The target is 7,8-dihydroneopterin aldolase from Zoogloeaceae, an enzyme of folate biosynthesis; the chain used here may be only one domain of it. Everything said below about structure or binding comes from computational prediction, not from measurement.

Target sequence: MDHDCLIRLDGLCLQASIGIYAHEIAAPQPLEVDLRLAIDGTLAARSDDIRHTVDYDQVVDALEGLLAGRHFNLLEHLSQAMLDLLGQRFPLKRAEITLAKPLAVPKARRVSVTRSAEWKREAVKVVAL

Starting binder, 64 residues: QQRRDRREYDRYLAELAERQLEFTGELLARAMADGDSRETIAALLEAYRYMQRYLRSVERRLRQ

How does this small protein sit on its target? It lays two helices against it. On helix 1, L16 and Q20 pack against the target's P30 and L103, F23 against P28, and L27 against A27. Nearer the start of that helix, D10 forms a salt bridge with the target's R109, and Y12 hydrogen-bonds to E32. On helix 2, Y50, M51 and Y54 cover the target loop from P102 to P106, L44 and A47 lean on the target helix at A26 and H23, and R61 reaches the backbone of P106. So the target offers greasy, proline-rich ground in the middle, with charged residues, E32, R109 and R110, towards one side. Keep that map in mind as each swap comes up.

## Round 1: Y54H

Begin on helix 2. In the parent sequence, here the starting design, Y54 packs on the target's L103 and P106, and its side chain hydrogen-bonds to the backbone of P102. Replace it with histidine, a smaller aromatic ring. What is the expected effect of Y54H on binding? Close to none, so the parent sequence stays as it is. In the model, H54 still packs on L103 and P106, adds V105, and hydrogen-bonds to the backbone of P102 and L103. Nearby, Y50 gives up its own hydrogen bond to L103. Probably one polar aromatic ring is simply doing the work of another.

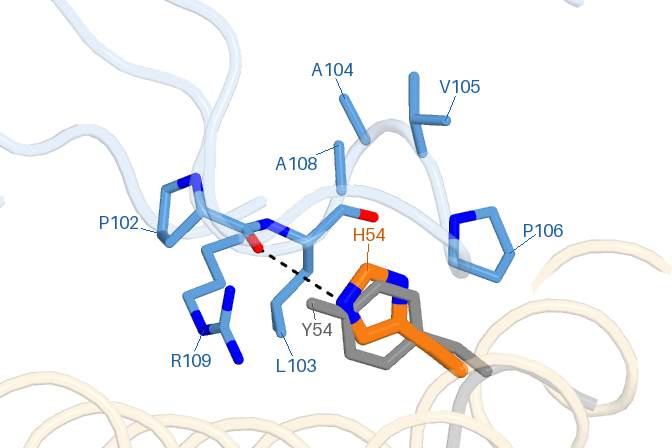
Close-up of Y54H near the target's L103, V105 and P106, with the old side chain in gray, the new one in orange and the target's residues in blue. Only one of the repeated predictions is pictured each time, with dashes for its possible hydrogen bonds; the description keeps to bonds found in a majority of the models.

## Round 2: L16Y

Now the middle of helix 1. L16 packs on three target residues at once: P30, P102 and L103. The swap is L16Y, which brings a bulkier ring with a polar hydroxyl. Does the tyrosine variant retain less affinity for the target than the parent sequence? Yes, far less, by prediction, and L16 stays. The model can no longer place the binder on the target with any confidence, so there are no new contacts to read. The likely trouble is size: tyrosine is much larger than leucine, and this spot is already closely lined.

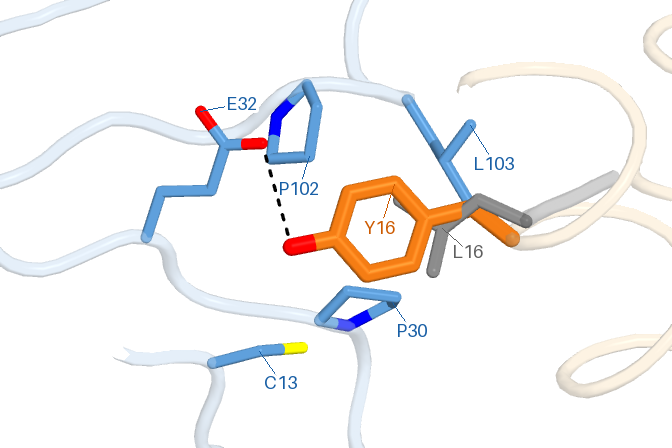
Close-up of L16Y beside the target's P30, P102 and L103.

## Round 3: L16M and F23W

Two swaps arrive together. L16M puts a flexible, greasy side chain where L16 touches P30, P102 and L103. F23W puts a larger aromatic where F23 packs on the target's P28. Do they make the association less stable? Yes, it is predicted to be plainly less stable, and neither swap is kept. M16 holds all three of leucine's contacts. W23, though, has only marginal contact with Q15 and P28, while the binder's Q20 gains a hydrogen bond to Q15. The weakened contact at 23 may be the cost, but the two swaps were never separated, so that stays a suspicion.

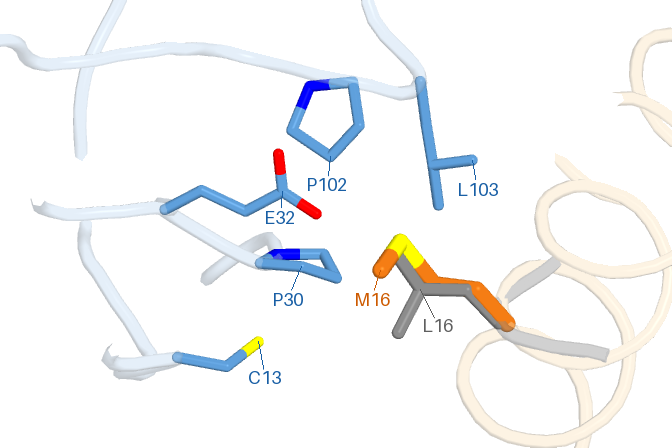
Close-up of L16M beside the target's P30, P102 and L103.

## Round 4: D10Y and Q20F

What happens when two polar residues on helix 1 turn aromatic? D10 holds a salt bridge with the target's R109. Q20 hydrogen-bonds to the backbone of P28 and packs on P30 and L103. The swaps are D10Y and Q20F, and their expected effect on binding is a large loss. The parent sequence is unchanged. Again the model finds no trustworthy placement, so the contacts cannot say how the loss arises. Tyrosine cannot replace aspartate's negative charge, and phenylalanine cannot make glutamine's hydrogen bond. Either change could hurt, and this round cannot divide the blame.

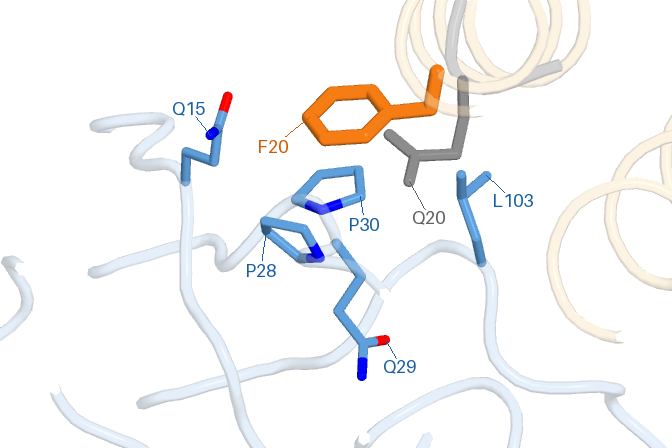
Close-up of Q20F near the target's P28, P30 and L103.

## Round 5: R6N and Y54H

Y54H returns, now with a partner. In the parent sequence R6 packs on the target's R109 and hydrogen-bonds to it through its own backbone, yet it also sets one positive charge near another. R6N removes that charge. Y54, as before, touches P102, L103 and P106. Does the pair retain less affinity than the parent sequence? No, it is predicted to hold more, and both swaps are carried forward. N6 still packs on R109, without the backbone bond. H54 packs on L103, V105 and P106. Since Y54H alone changed little, the gain seems to come with R6N, perhaps because like charges no longer crowd each other.

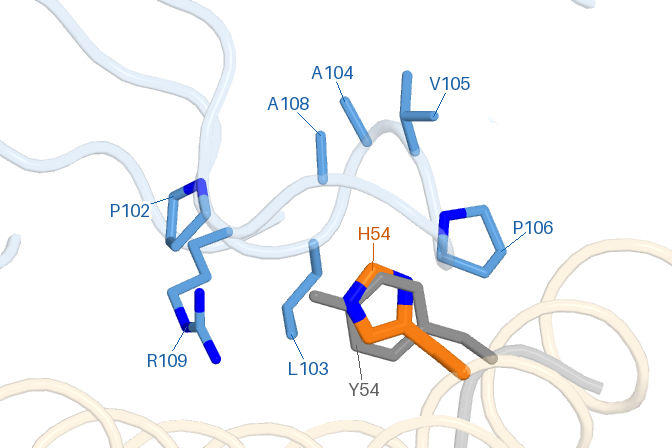
Close-up of Y54H, one of the two swaps, near the target's L103, V105 and P106.

## Round 6: L16F and Q20P

Back to the middle of helix 1, with two swaps. L16F offers a ring without tyrosine's hydroxyl, in place of the leucine that packs on P30, P102 and L103. Q20P replaces the glutamine that packs on P30 and L103 and bonds to the backbone of P28. Is the association less stable? Yes, much less stable in the prediction, and the parent sequence keeps L16 and Q20. No believable docked arrangement comes out, so there are no contacts to compare. Phenylalanine is bulkier than leucine, and proline lacks glutamine's polar side chain; either could matter, and the pair leaves them tangled.

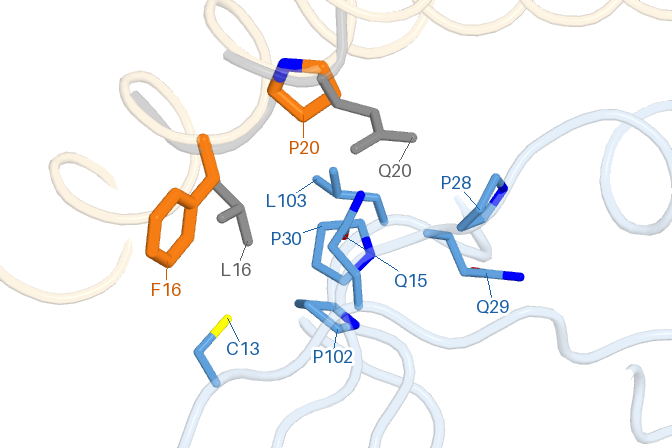
L16F and Q20P laid onto the earlier design's pose, near the target's P28, P30, P102 and L103.

## Round 7: E46D

How much does one carbon matter? On helix 2, E46 packs on the target's H23. The swap E46D keeps the negative charge but shortens the side chain. The expected effect on binding is negligible, and the glutamate stays in the parent sequence. D46 only grazes H23. That is the thinning one would expect from a shorter side chain, and it suggests that this contact carries little of the predicted binding.

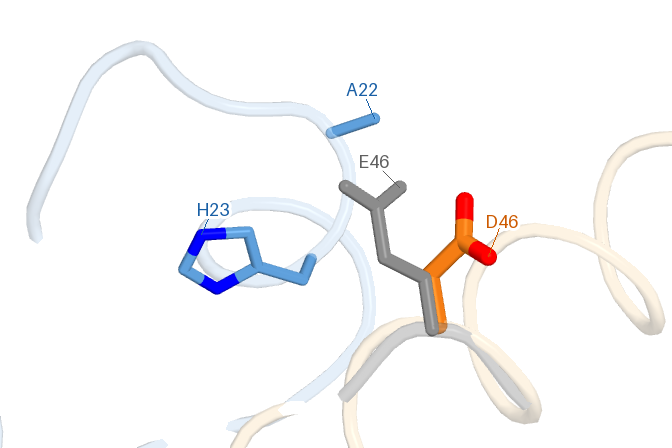
Close-up of E46D near the target's A22 and H23.

## Round 8: Y9R

At position 9, the parent's tyrosine hydrogen-bonds to the target's E32 and R110 and packs on R109 and R110. Exchange it for arginine, long and positively charged, in a neighborhood holding both an acid and two arginines. Does the Y9R variant retain less affinity than the parent sequence? No, it is predicted to hold more, and R9 is carried forward. R9 forms a salt bridge with E32, hydrogen-bonds to the backbone of R109 and packs on that residue. It does sit close to the like charge of R110, and the binder's Y12 loses its bond to E32. The likely gain is the pairing of opposite charges with E32.

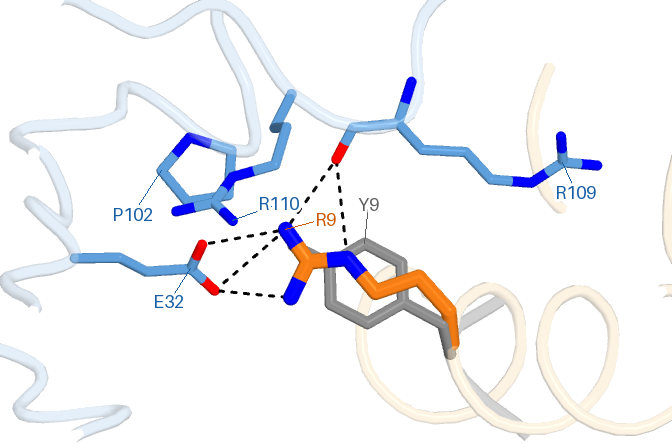
Close-up of Y9R beside the target's E32, R109 and R110.

## Round 9: R61S

Near the end of helix 2, R61 hydrogen-bonds to the backbone of the target's P106 and packs on R109, despite the like charge there. The swap is R61S, to a small, neutral, polar residue. Does it make the association less stable? Yes, by a wide margin in the prediction, and the arginine stays. S61 has no lasting contact with the target. The effect spreads, too: R9 loses its bond to the backbone of R109, and both R9 and D10 stop packing there. New hydrogen bonds from Y12 to E32 and from Y50 to the backbone of V105 do not make up for it. Serine is probably too short to do arginine's job.

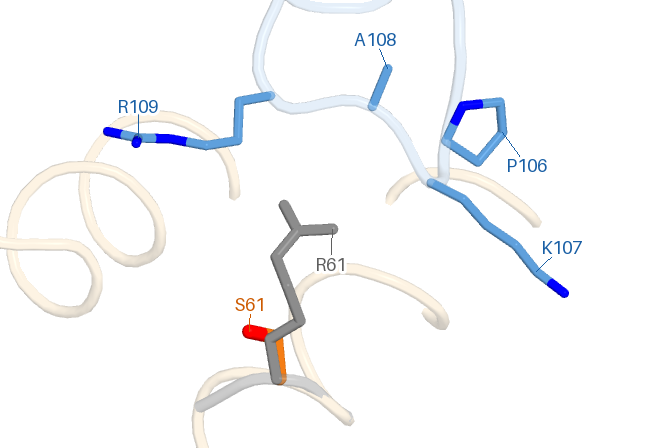
Close-up of R61S near the target's P106 and R109.

## Round 10: M51A

M51 packs on the target's L103 from helix 2. Cut it back to alanine, M51A, and what is the expected effect on binding? About none; the parent sequence keeps its methionine. This may surprise you, because A51 touches nothing steadily, and three other contacts go as well: D10 on R109, L16 on L103 and A47 on H23. In return, H54 gains hydrogen bonds to the backbone of P102 and V105. Those new polar contacts may offset the lost greasy ones.

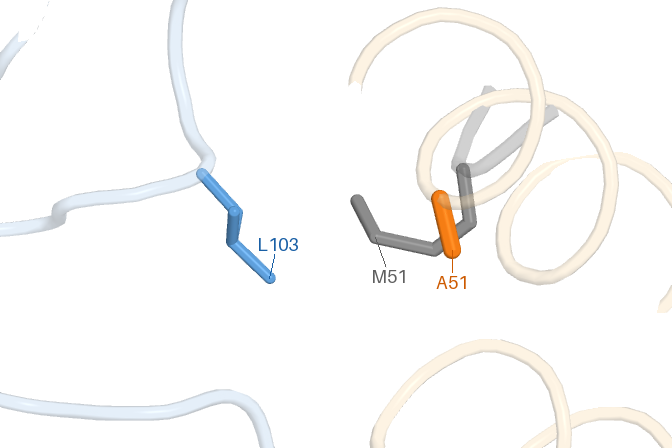
Close-up of M51A facing the target's L103.

## Round 11: R9L and L27V

Two swaps on helix 1. R9L removes the charge that pairs with the target's E32, along with the hydrogen bond to the backbone of R109. L27V trims the leucine that packs on the target's A27. Does the double variant retain less affinity than the parent sequence? Yes, far less by prediction, and neither is adopted. L9 still packs on R109 but has no charge to offer E32, though Y12 now bonds there. V27 no longer reaches A27 in any steady way, and D10 stops packing on R109. Lost charge and lost bulk are both plausible causes, and this pair cannot rank them.

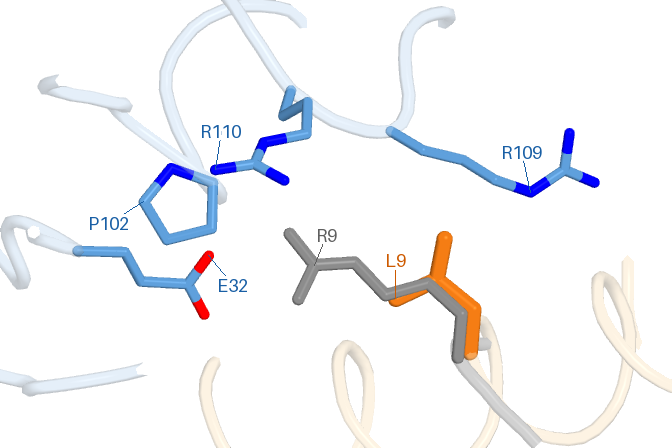
Close-up of R9L beside the target's E32, R109 and R110.

## Round 12: T24Y

T24 sits near the target's A27 and hardly meets it. Could a large aromatic use that space? The swap is T24Y. Is the association less stable for it? No, stability is predicted to be about the same, and threonine remains. Y24 does find partners: it packs on A27 and hydrogen-bonds to the backbone of P28, while L13 picks up L103. But Q20 stops packing on L103, and L27 lets go of A27. The larger side chain seems to take over contacts as much as add them.

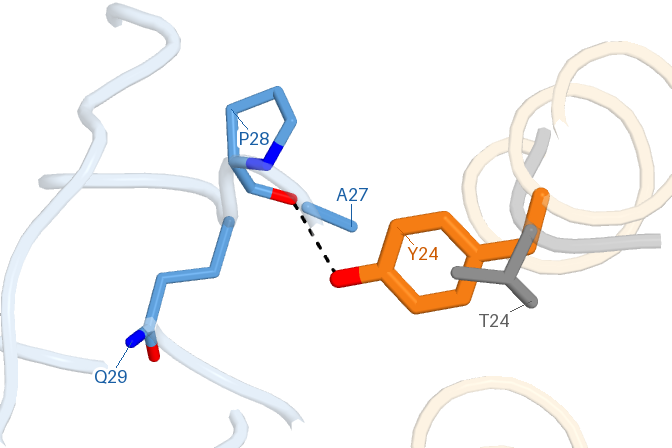
Close-up of T24Y near the target's A27 and P28.

## Round 13: R9D

Position 9 again, now with the charge reversed. R9 pairs with the target's E32, packs on R109, bonds to its backbone, and lies near R110. What is the expected effect of R9D on binding? Little or none, and the arginine is retained. How can opposite charges serve equally well? D9 forms a salt bridge with R110 instead, though D10 no longer packs on R109. The target shows both signs of charge here, so either kind of side chain can probably find a partner.

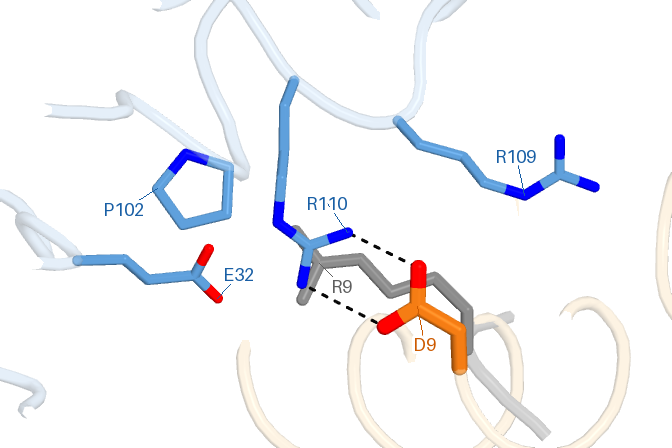
Close-up of R9D beside the target's E32, R109 and R110.

## Round 14: L13I

Leucine and isoleucine have the same atoms, differently branched. In the parent sequence L13 packs on the target's P102 and R109. Does the L13I variant retain less affinity? Yes, plainly less by prediction, so leucine stays. I13 keeps P102 and loses R109. Greasiness is nearly equal between the two, so the difference in shape is the likelier reason.

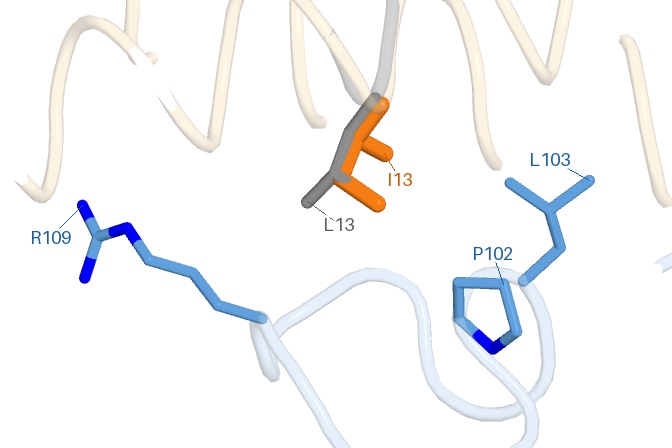
Close-up of L13I near the target's P102 and R109.

## Round 15: N6L

N6, carried forward earlier, packs on the target's R109. Must this residue be polar? Swap it for a greasy one, N6L, and ask whether the association becomes less stable. The prediction says it stays about as stable, and N6 remains. L6 packs on R109 just as asparagine does. Both are uncharged, and that may be what counts beside an arginine.

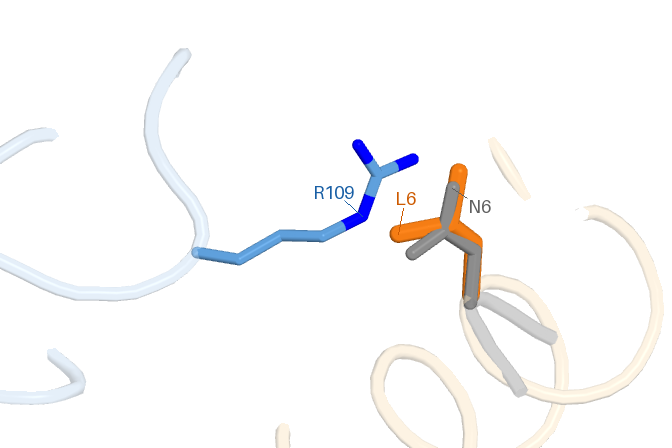
Close-up of N6L against the target's R109.

## Round 16: N6Y and Y12A

Two swaps once more. N6Y puts a large aromatic where N6 packs on R109. Y12A removes a tyrosine that only lightly touches the target's C13 and E32. What is the expected effect on binding? A large loss, and the parent sequence is kept. Y6 does pack on R109, A12 has no steady contact, and D10 stops packing on R109. Those changes look too small for so large a drop, so the contacts do not really explain it. Nor can the two swaps be told apart here.

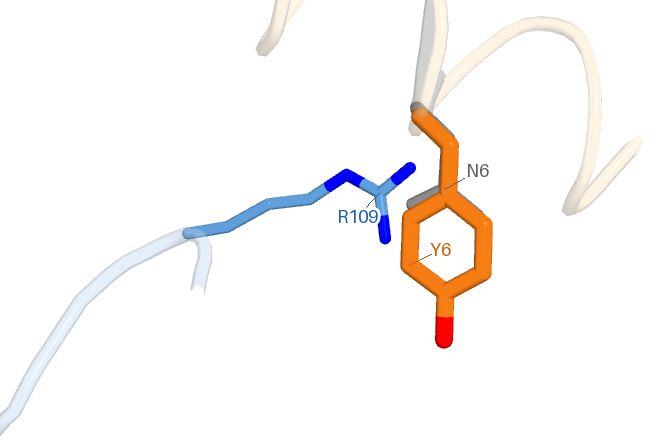
Close-up of N6Y against the target's R109.

## Round 17: R61I

Serine at 61 was small. What about something bulkier but greasy? R61 still hydrogen-bonds to the backbone of P106 and packs on R109, and the swap is R61I. Does it retain less affinity than the parent sequence? Yes, far less in the prediction, and R61 stays. I61 makes no steady contact, and R9 and D10 again lose their packing on R109, with R9 also losing its backbone bond there. Like serine, isoleucine lacks arginine's long, polar side chain, which is probably what this position needs.

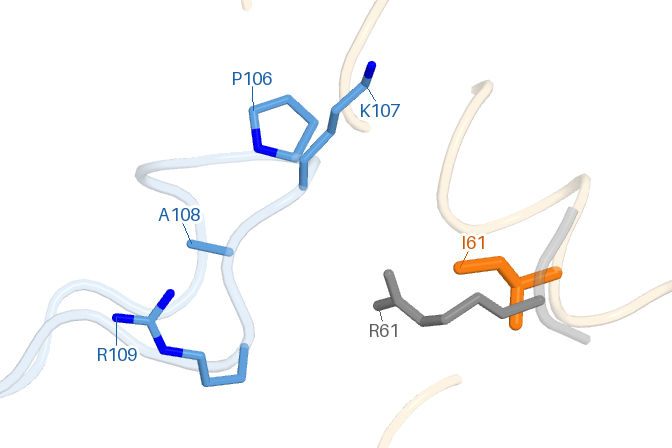
Close-up of R61I near the target's P106 and R109.

## Round 18: L27P

L27 packs on the target's A27. Put proline there, L27P, with no second swap to confuse matters. Is the association less stable? Yes, plainly so by prediction, and leucine remains. P27 has no steady contact with the target. Proline's side chain is smaller than leucine's, which may be why A27 is left uncovered.

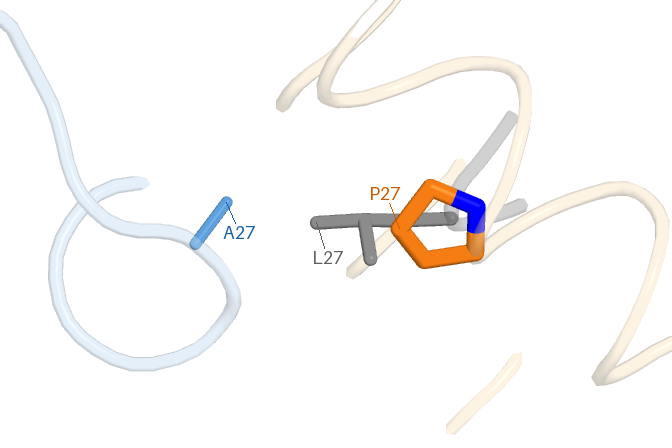
Close-up of L27P facing the target's A27.

## Round 19: Y50L

On helix 2, Y50 packs on the target's H23 and A104 and hydrogen-bonds to the backbone of A104. Y50L gives up both the ring and the hydroxyl. What is the expected effect on binding? An improvement, and L50 joins the parent sequence. L50 packs on P106, while H54 gains hydrogen bonds to the backbone of A104 and V105. Two contacts go: D10 packing on R109 and A47 packing on H23. A plausible reading is that a greasy side chain suits the proline, with histidine next door supplying the polar contacts.

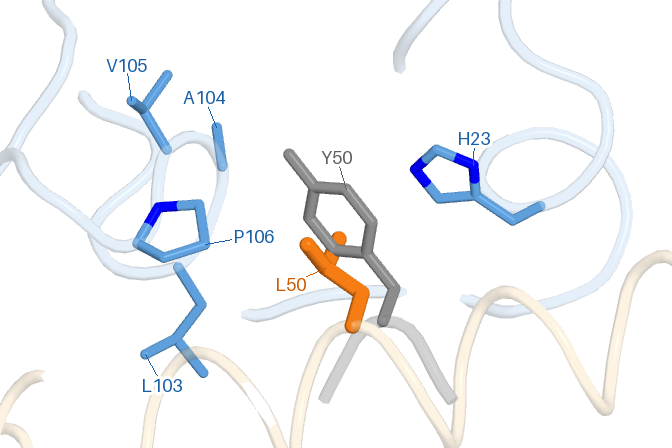
Close-up of Y50L near the target's H23, A104 and P106.

## Where the design ends up

The best design carries four swaps from the start: R6N, Y9R, Y50L and Y54H. Its binding is predicted to be far better than the starting design's, and its modelled interface is confident.

Final binder: QQRRDNRERDRYLAELAERQLEFTGELLARAMADGDSRETIAALLEAYRLMQRHLRSVERRLRQ

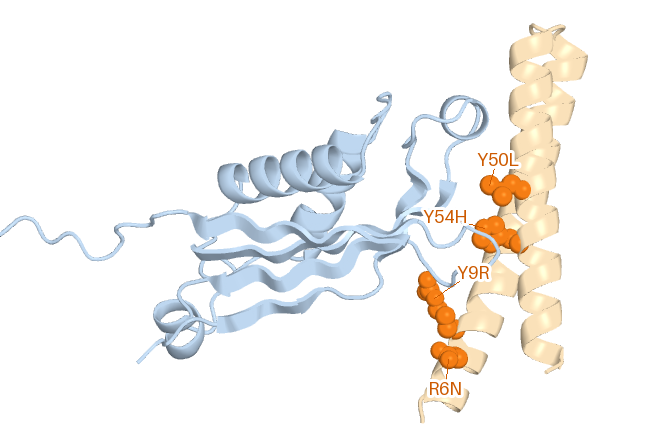
The whole final complex, target in pale blue and binder in pale orange, with the side chains that differ from the start shown as orange spheres.

## What this target wants from a binder

What should you take away? The predictions favor a greasy stripe along helix 1. Leucine suits position 16, against P30, P102 and L103; tyrosine there is strongly disfavored, while phenylalanine and methionine fared badly only alongside other swaps. Leucine also suits 13, where even isoleucine costs something, and 27, where proline does. Keeping Q20 and F23 looks prudent, though their replacements were never tried alone.

Near E32, R109 and R110, charge deserves thought. Position 9 favors a charged side chain that can find its opposite: arginine does better than tyrosine, and aspartate does about as well as arginine. Position 6 favors an uncharged residue beside R109, with asparagine and leucine about equal. D10 has a salt bridge worth keeping, although its one replacement came in a pair.

On helix 2, R61 is the clearest anchor, since both serine and isoleucine bring large predicted losses. Leucine at 50 and histidine at 54 together cover the loop from L103 to P106, one greasy and one polar. Positions 24, 46 and 51 are more forgiving, at least for the single swaps tried.

What to avoid, then? Oversized rings at 16, a positive charge at 6, and anything at 61 that gives up arginine's reach and polarity.